Engineer: A phenylalanine on a loop, beside strands rich in charged and polar residues, marks this site on the single-stranded DNA-binding protein from Saccharomycetales.

The target sequence is: MLRSSLRSFSTSVVRPSFARVSILGTVGNVNFRETKDGVKFINYSLAVDRYAPTEEDGKTTDWFNVSVFDEKQIAAFEKFLKPGVQLLVDADARQRVVADESSDSKYTLTSLKQRHFDVVRYAKRTPTEEEETE

The starting nanobody is: EVQLVESGGGVVQPGGSLRLSCAASGFTFSDAYMYWYRQAAGIERELIARIWPFGSIKYVDSVKGRFTISRDNSENTMYLQMNSLRAEDTGLYYCAALLFDFGITDYYEYWGQGTLVTVSS

Predicted structure:
Amino acid sequence: MLRSSLRSFSTSVVRPSFARVSILGTVGNVNFRETKDGVKFINYSLAVDRYAPTEEDGKTTDWFNVSVFDEKQIAAFEKFLKPGVQLLVDADARQRVVADESSDSKYTLTSLKQRHFDVVRYAKRTPTEEEETE
Amino acid sequence: EVQLVESGGGVVQPGGSLRLSCAASGFTFSDAYMYWYRQAAGIERELIARIWPFGSIKYVDSVKGRFTISRDNSENTMYLQMNSLRAEDTGLYYCAALLFDFGITDYYEYWGQGTLVTVSS
């Protein structure tokens, strides 16, 4: 047989590495930011509940911080993103080693950069703000 | 360490061309928001062009049609092609980068040392 396929030839190419995270969670804090040069970005948190039998409620909440730089996603988030929205988020994960200023120890920060989102549930509009006297 | 190093400045006659380069190191270049500024004697720096990670490009009106900004992420280098140069284009040209600390709420500005462009007859 013949000849090895072009697939054999292409398998000699080194594959790029990546680290990605998918999170189904509920939006917590949302910070819409803009630099003096007009660059918009968003930092927001996602809450993920998990089983934790040693905790009072039998559960605990993991908090993830997500950053958004894609202009189209920022424009969409400006319209609806607030605490209580439920999202499915796909993000790139990166790590930095940071030196502790008070000691010679180091620790690792993991950062999430949003790639895509899907809205699972929009936040309910509470009638309380509109029902109260103005 | 973040470094931005401009090159390609020089003396040219009106109507001439120059190509400036900004060589970058110490950060992920493809994520950086990149800018060209210039400073003429006696006035503050002015933004002349910028190129952002997703390909968004803008110019100030005074250079539109004459200057072209570009970036080569494989070479970690930003360029400014300057054509149809005028005496008013004389000045010190600076490369700048806006870098986000991925995963926290902070960002930083970094500047090169500048490269001098002189347009004179």

Analyst: That residue is the target's Phe69, numbering sequentially along each chain rather than by an antibody scheme. All structures and binding effects here are computed, not measured.

Engineer: The binder's Tyr33, in CDR1, touches target Val39, while its Phe100, in CDR3, lies against Thr35, Val39, Phe41 and Phe69. Is binding impaired by Tyr33 to Thr with Phe100 to Leu?

Analyst: Yes, predicted binding is impaired, and no reliable pose emerges. Shrinking two rings together may leave this hydrophobic patch poorly covered.

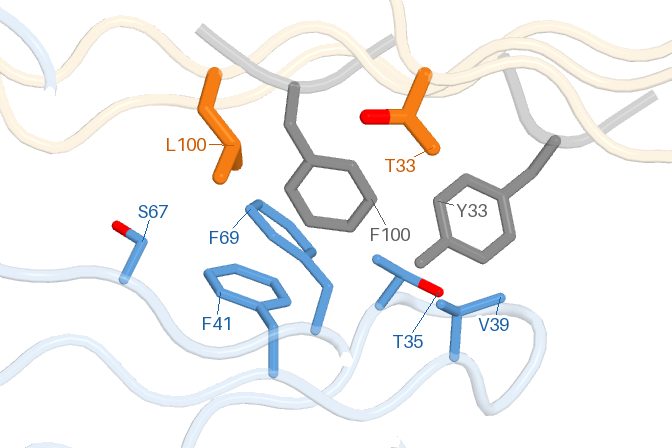
Tyr33 to Thr and Phe100 to Leu near target Val39, Phe41 and Phe69, with old side chains gray, new ones orange and target residues blue. Dashes in these pictures mark polar contacts in a single prediction; only those that persist from model to model count as bonds in the text.

Engineer: The binder's Tyr35 grazes target Asp37 and Val39, and its Asp101 forms a salt bridge with Arg96. Does Tyr35 to Trp with Asp101 to Lys make it stickier?

Analyst: No, it is predicted to be less sticky, with its placement uncertain. Lysine could repel target Arg96, though the bulkier tryptophan may also contribute.

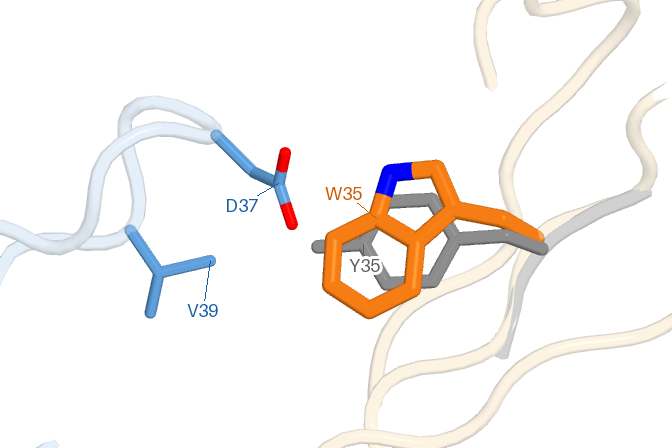
Tyr35 to Trp, laid onto the earlier pose, beside target Asp37 and Val39.

Engineer: The binder's Ile104 brushes target Asn43; its Thr105 rests there too and makes a backbone hydrogen bond to Arg33. How does Ile104 to Met with Thr105 to Glu affect recognition?

Analyst: Modelled recognition looks essentially the same, so neither is kept. Methionine reaches target Arg96 and Leu109, while glutamate retains Asn43 but loses the hydrogen bond. Gain and loss may cancel.

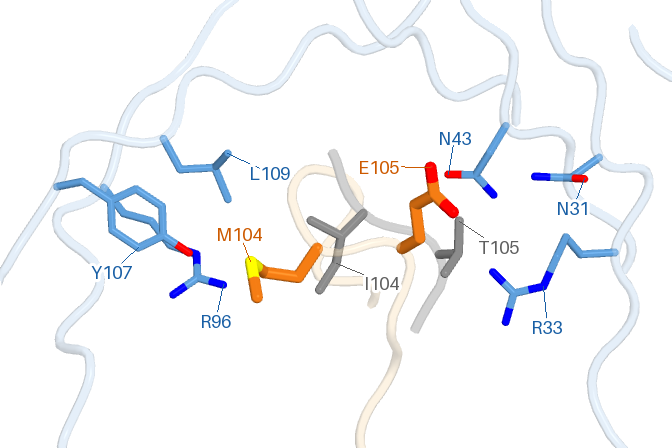
Ile104 to Met and Thr105 to Glu near target Arg33, Asn43, Arg96 and Leu109.

Engineer: The binder's Phe100 covers the hydrophobic patch, and its Phe102 lies against target Arg94, Ser111 and Lys113. What is expected of Phe100 to Val with Phe102 to Tyr?

Analyst: Binding is likely impaired relative to the working design, still the starting sequence. There is no dependable pose, but valine may be too short to span the patch.

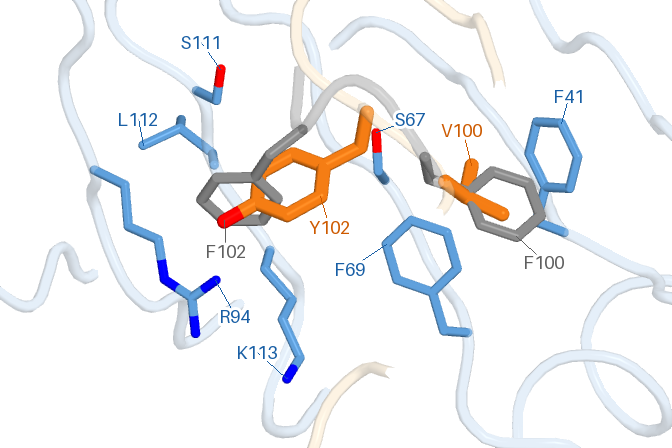
Phe100 to Val and Phe102 to Tyr near target Phe41, Phe69, Arg94 and Lys113.

Engineer: The binder's Asp31 forms salt bridges with target Arg94 and Lys113; its Glu109 pairs with Lys36 but sits near the like-charged Asp37. Would Asp31 to Trp with Glu109 to Asn lose grip?

Analyst: Yes, its predicted grip loosens, and its position is unresolved. Giving up the salt bridges probably costs more than easing the repulsion gains.

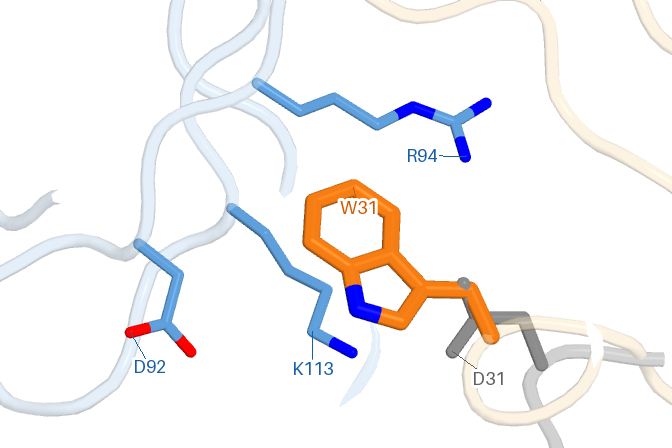
Asp31 to Trp beside target Asp92, Arg94 and Lys113.

Engineer: The binder's Leu98 just reaches target Thr35 and Val39, and its Phe102 meets Arg94, Ser111 and Lys113. Does Leu98 to Ile with Phe102 to Trp reduce the hold?

Analyst: Yes, the computed hold is reduced. Without a trustworthy pose, the contacts cannot explain why.

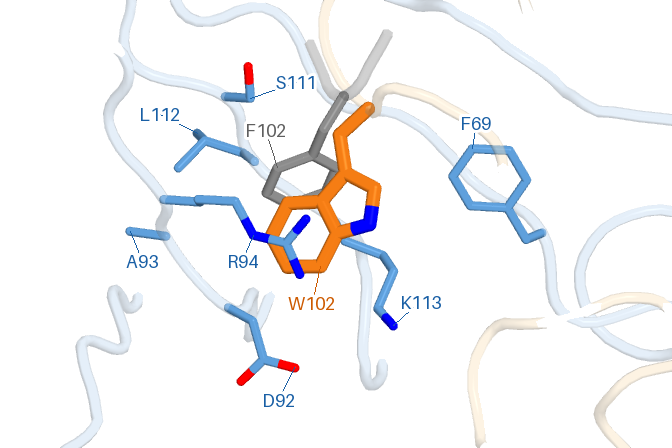
Phe102 to Trp near target Phe69, Arg94, Ser111 and Lys113.

Engineer: From those same contacts, is binding impaired by Leu98 to Trp with Phe102 to Trp?

Analyst: No, predicted binding is preserved, and the working design stays. The binder's Trp98 meets target Asp37 and Val39. Its Trp102 adds Asp92, Ala93, Leu112 and a backbone hydrogen bond to Ser111, while its Tyr107 leaves Thr35. Only position 98 differs from the previous mutant, so tryptophan suits it better than isoleucine in this setting, perhaps through longer reach.

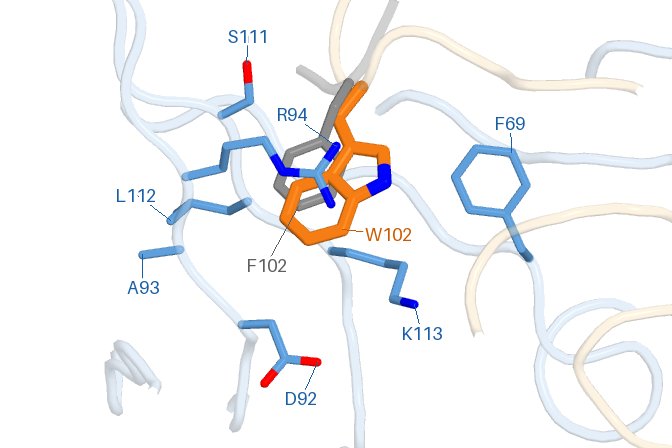
Phe102 to Trp near target Asp92, Ala93, Ser111 and Leu112.

Engineer: The binder's Asp101 pairs with target Arg96, and its Phe102 rests against Arg94, Ser111 and Lys113. Does Asp101 to Leu with Phe102 to Ser make it stickier?

Analyst: No, it is modelled as less sticky, with no settled pose. The mutant removes both a charge pair and a ring that can lie along arginine and lysine side chains; either loss could matter.

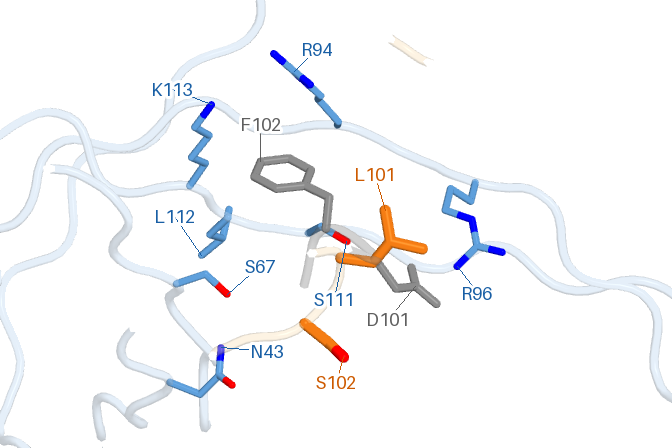
Asp101 to Leu and Phe102 to Ser, laid onto the earlier pose, near target Arg94, Arg96 and Lys113.

Engineer: The binder's Gly103 skims target Ser67 and Ser111, and its Thr105 contacts Arg33 and Asn43. What does Gly103 to Leu with Thr105 to Arg do to recognition?

Analyst: Predicted recognition improves greatly, and this becomes the working design. Leucine settles against target Val98 and Leu109, while arginine lies along Asn43 and Asn65, with a backbone hydrogen bond to Asn43. Both plausibly bury more surface. The pose also shifts: the binder's Tyr35 gains a hydrogen bond to target Asp37, its Asp31 loses Arg94, and its Phe54 leaves Phe69 and Asp70.

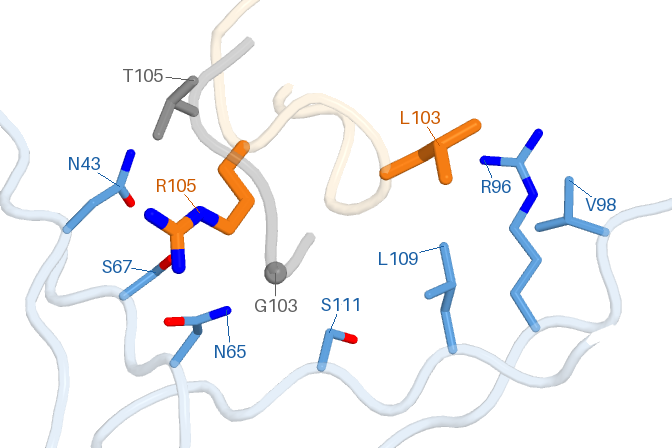
Gly103 to Leu and Thr105 to Arg near target Asn43, Asn65, Val98 and Leu109.

Engineer: The binder's Tyr35 now bonds to target Asp37, and its Tyr107 covers Thr35, Val39, Phe41 and Phe69. What is expected of Tyr35 to Glu with Tyr107 to Gln?

Analyst: Binding is likely much impaired relative to the working design, and no clear pose appears. Glutamate may repel target Asp37, and glutamine lacks the ring's broad packing face.

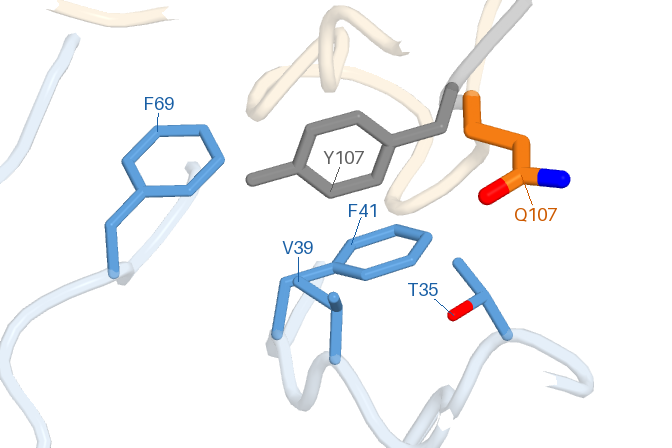
Tyr107 to Gln, laid onto the earlier pose, near target Thr35, Val39, Phe41 and Phe69.

Engineer: The binder's Phe102 touches target Phe69, Ser111 and Lys113, and its Asp106 pairs with Arg33. Would Phe102 to Met with Asp106 to Ser lose grip?

Analyst: Yes, its grip is expected to loosen. Methionine keeps those contacts and adds target Ser67, but serine finds no steady partner, and the binder's Arg105 loses its bond to Asn43. The lost polar interactions may outweigh gains elsewhere.

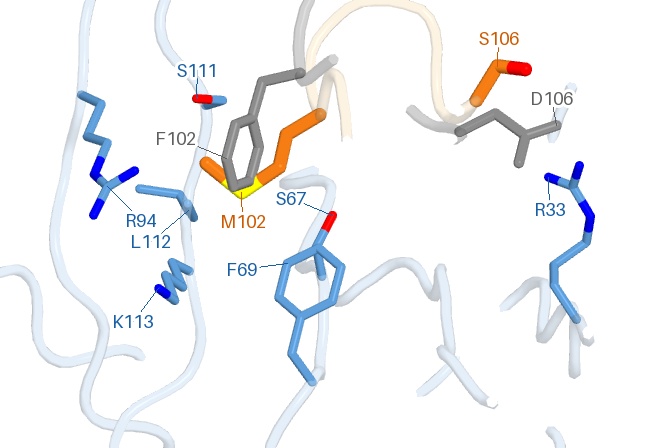
Phe102 to Met and Asp106 to Ser near target Arg33, Ser67, Phe69 and Lys113.

Engineer: The binder's Trp52, in CDR2, leans on target Asp37 and Val39, and its Arg105 on Asn43 and Asn65. Does Trp52 to Gly with Arg105 to Ala reduce the hold?

Analyst: No, the predicted hold becomes firmer, and both substitutions enter the working design. Glycine makes no stable contact, and alanine forms a backbone hydrogen bond to target Arg33. In a shifted pose, the binder's Arg50 forms a salt bridge with target Asp37 and touches Val39, and its Tyr33 hydrogen-bonds to Glu71, though its Asp101 loses Arg96. Removing the tryptophan may give Arg50 room to approach.

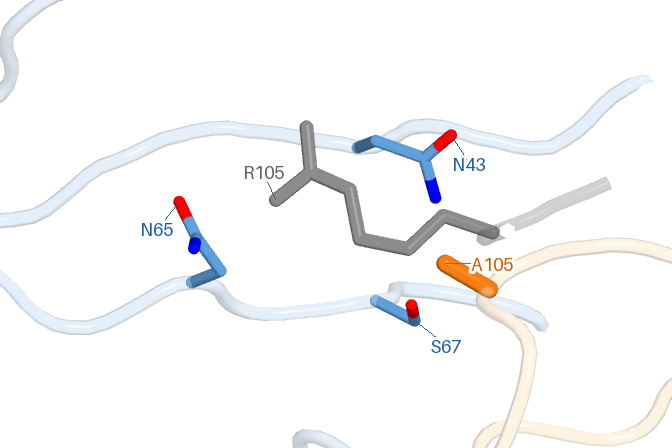
Arg105 to Ala beside target Asn43, Asn65 and Ser67.

Engineer: The binder's Tyr35 still bonds to target Asp37, and its Tyr107 sits on Thr35 and Phe41. Is binding impaired by Tyr35 to Phe with Tyr107 to Asn?

Analyst: Yes, predicted binding is severely impaired, with no convincing placement. Losing the bonding hydroxyl at one position, the ring at the other, or both could explain it.

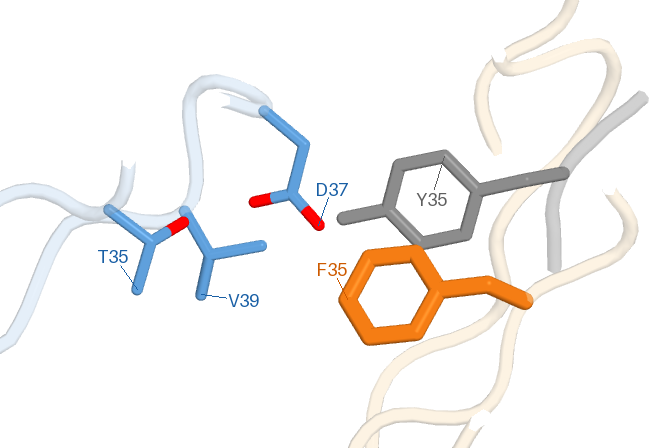
Tyr35 to Phe beside target Thr35, Asp37 and Val39.

Engineer: The binder's Phe100 contacts target Thr35, Val39, Phe41 and Phe69, and its Ala105 bonds to Arg33. Does Phe100 to Leu with Ala105 to Arg make it stickier?

Analyst: Yes, it is predicted to be stickier, and the working design takes both. Leucine keeps target Phe41 and Phe69, and arginine regains Asn43 and Asn65. The binder's Phe54 now meets Phe69, Asp70 and Glu71. Leucine seems sufficient here, so its earlier setback may reflect the accompanying Tyr33 substitution or the different background. Arginine's return also suggests, without proving, that the preceding gain came from the binder's Gly52.

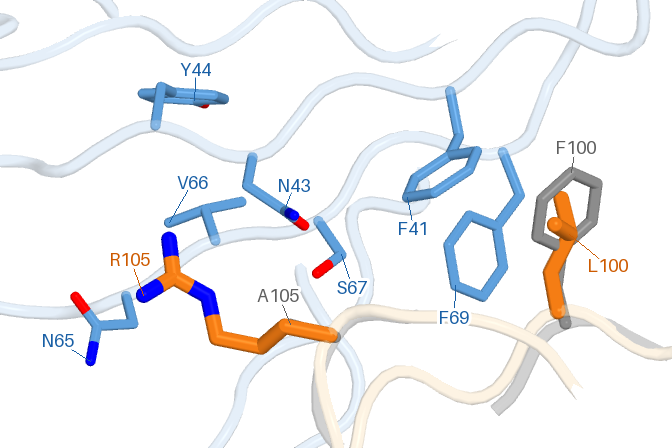
Phe100 to Leu and Ala105 to Arg near target Phe41, Asn43, Asn65 and Phe69.

Engineer: The binder's Tyr33 touches target Val39 and hydrogen-bonds to Glu71, while its Tyr107 lies on Thr35 and Phe41. How does Tyr33 to Ile with Tyr107 to Phe affect recognition?

Analyst: Computed recognition suffers badly, leaving the pose in doubt. Isoleucine cannot supply the bond to target Glu71, although the other missing hydroxyl may matter too.

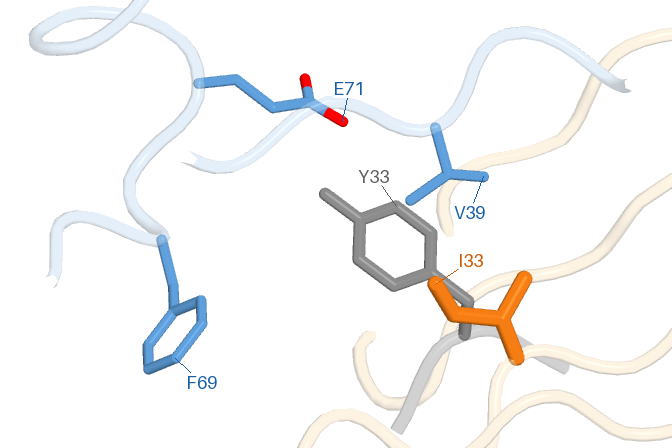
Tyr33 to Ile beside target Val39, Phe69 and Glu71.

Engineer: The binder's Phe102 nestles among target Phe69, Arg94, Leu112 and Lys113, with a backbone hydrogen bond to Ser111. Its Arg105 contacts Asn43 and Asn65. What is expected of Phe102 to Tyr with Arg105 to Tyr?

Analyst: Binding is likely much impaired relative to the working design. The binder's Tyr102 loses target Leu112 and the Ser111 bond, while its Tyr105 keeps both asparagines but switches its backbone bond from Asn43 to Arg33. An added hydroxyl may fit poorly at 102, but these modest changes hardly explain so large a drop.

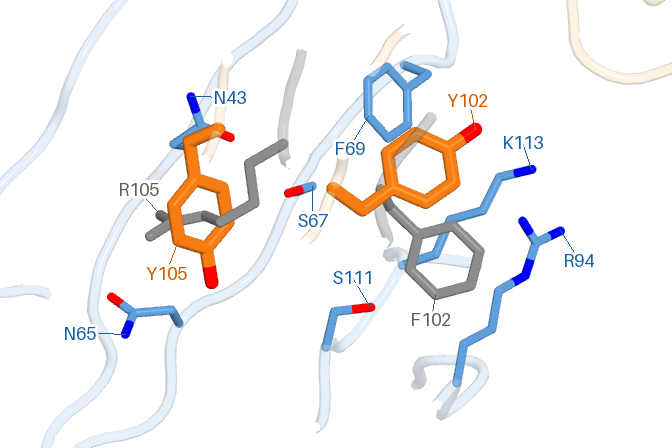
Phe102 to Tyr and Arg105 to Tyr near target Asn43, Asn65, Phe69 and Ser111.

Engineer: The binder's Ser56 hydrogen-bonds to target Glu71, and its Tyr107 remains on Thr35 and Phe41. Would Ser56 to Lys with Tyr107 to Lys lose grip?

Analyst: Yes, its modelled grip loosens sharply, with no credible pose. Despite its complementary charge, lysine may be too long to replace the serine, and it probably packs less well than the tyrosine ring.

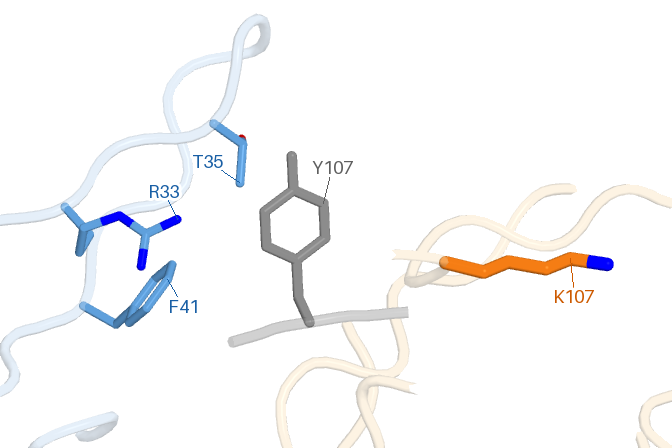
Tyr107 to Lys, laid onto the earlier pose, near target Arg33, Thr35 and Phe41.

Engineer: Which design ranks highest overall?

Analyst: The one carrying Trp52 to Gly, Phe100 to Leu, Gly103 to Leu and Thr105 to Arg, which is predicted to bind far better than the start.

Its sequence is: EVQLVESGGGVVQPGGSLRLSCAASGFTFSDAYMYWYRQAAGIERELIARIGPFGSIKYVDSVKGRFTISRDNSENTMYLQMNSLRAEDTGLYYCAALLLDFLIRDYYEYWGQGTLVTVSS

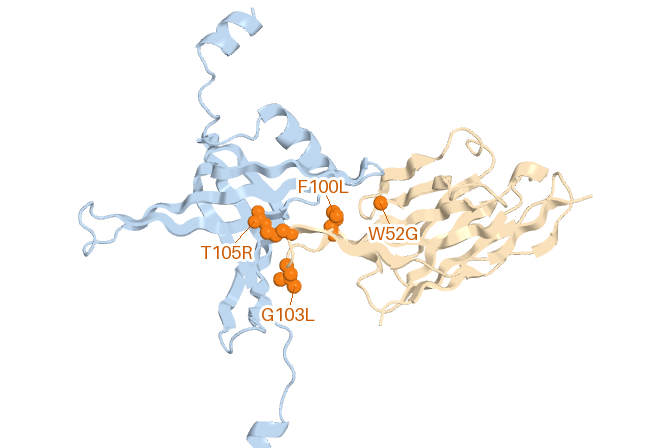
The final complex, target pale blue and binder pale orange, with side chains that differ from the start as orange spheres.

Engineer: What does this target want from a binder?

Analyst: The predictions favor hydrophobic packing from CDR3: Leu100 against target Phe41 and Phe69, Phe102 between Phe69 and the Ser111 to Lys113 strand, Leu103 against Arg94, and Tyr107 over Thr35 and Phe41.

Around that core they favor matched polar partners. The binder's Tyr35 and Arg50 engage target Asp37, its Tyr33 and Ser56 bond to Glu71, its Arg105 lies along Asn43 and Asn65, and its Asp106 pairs with Arg33. In CDR2, a small residue at 52 appears to leave useful room, and a ring at 54 covers the target's Phe69 loop.

They disfavor replacing the binder's tyrosines at 33, 35 and 107, putting a hydroxyl-bearing side chain at 102, and bringing like charges together. Because the substitutions come in pairs, these preferences are inferences, and each may depend on its neighbors.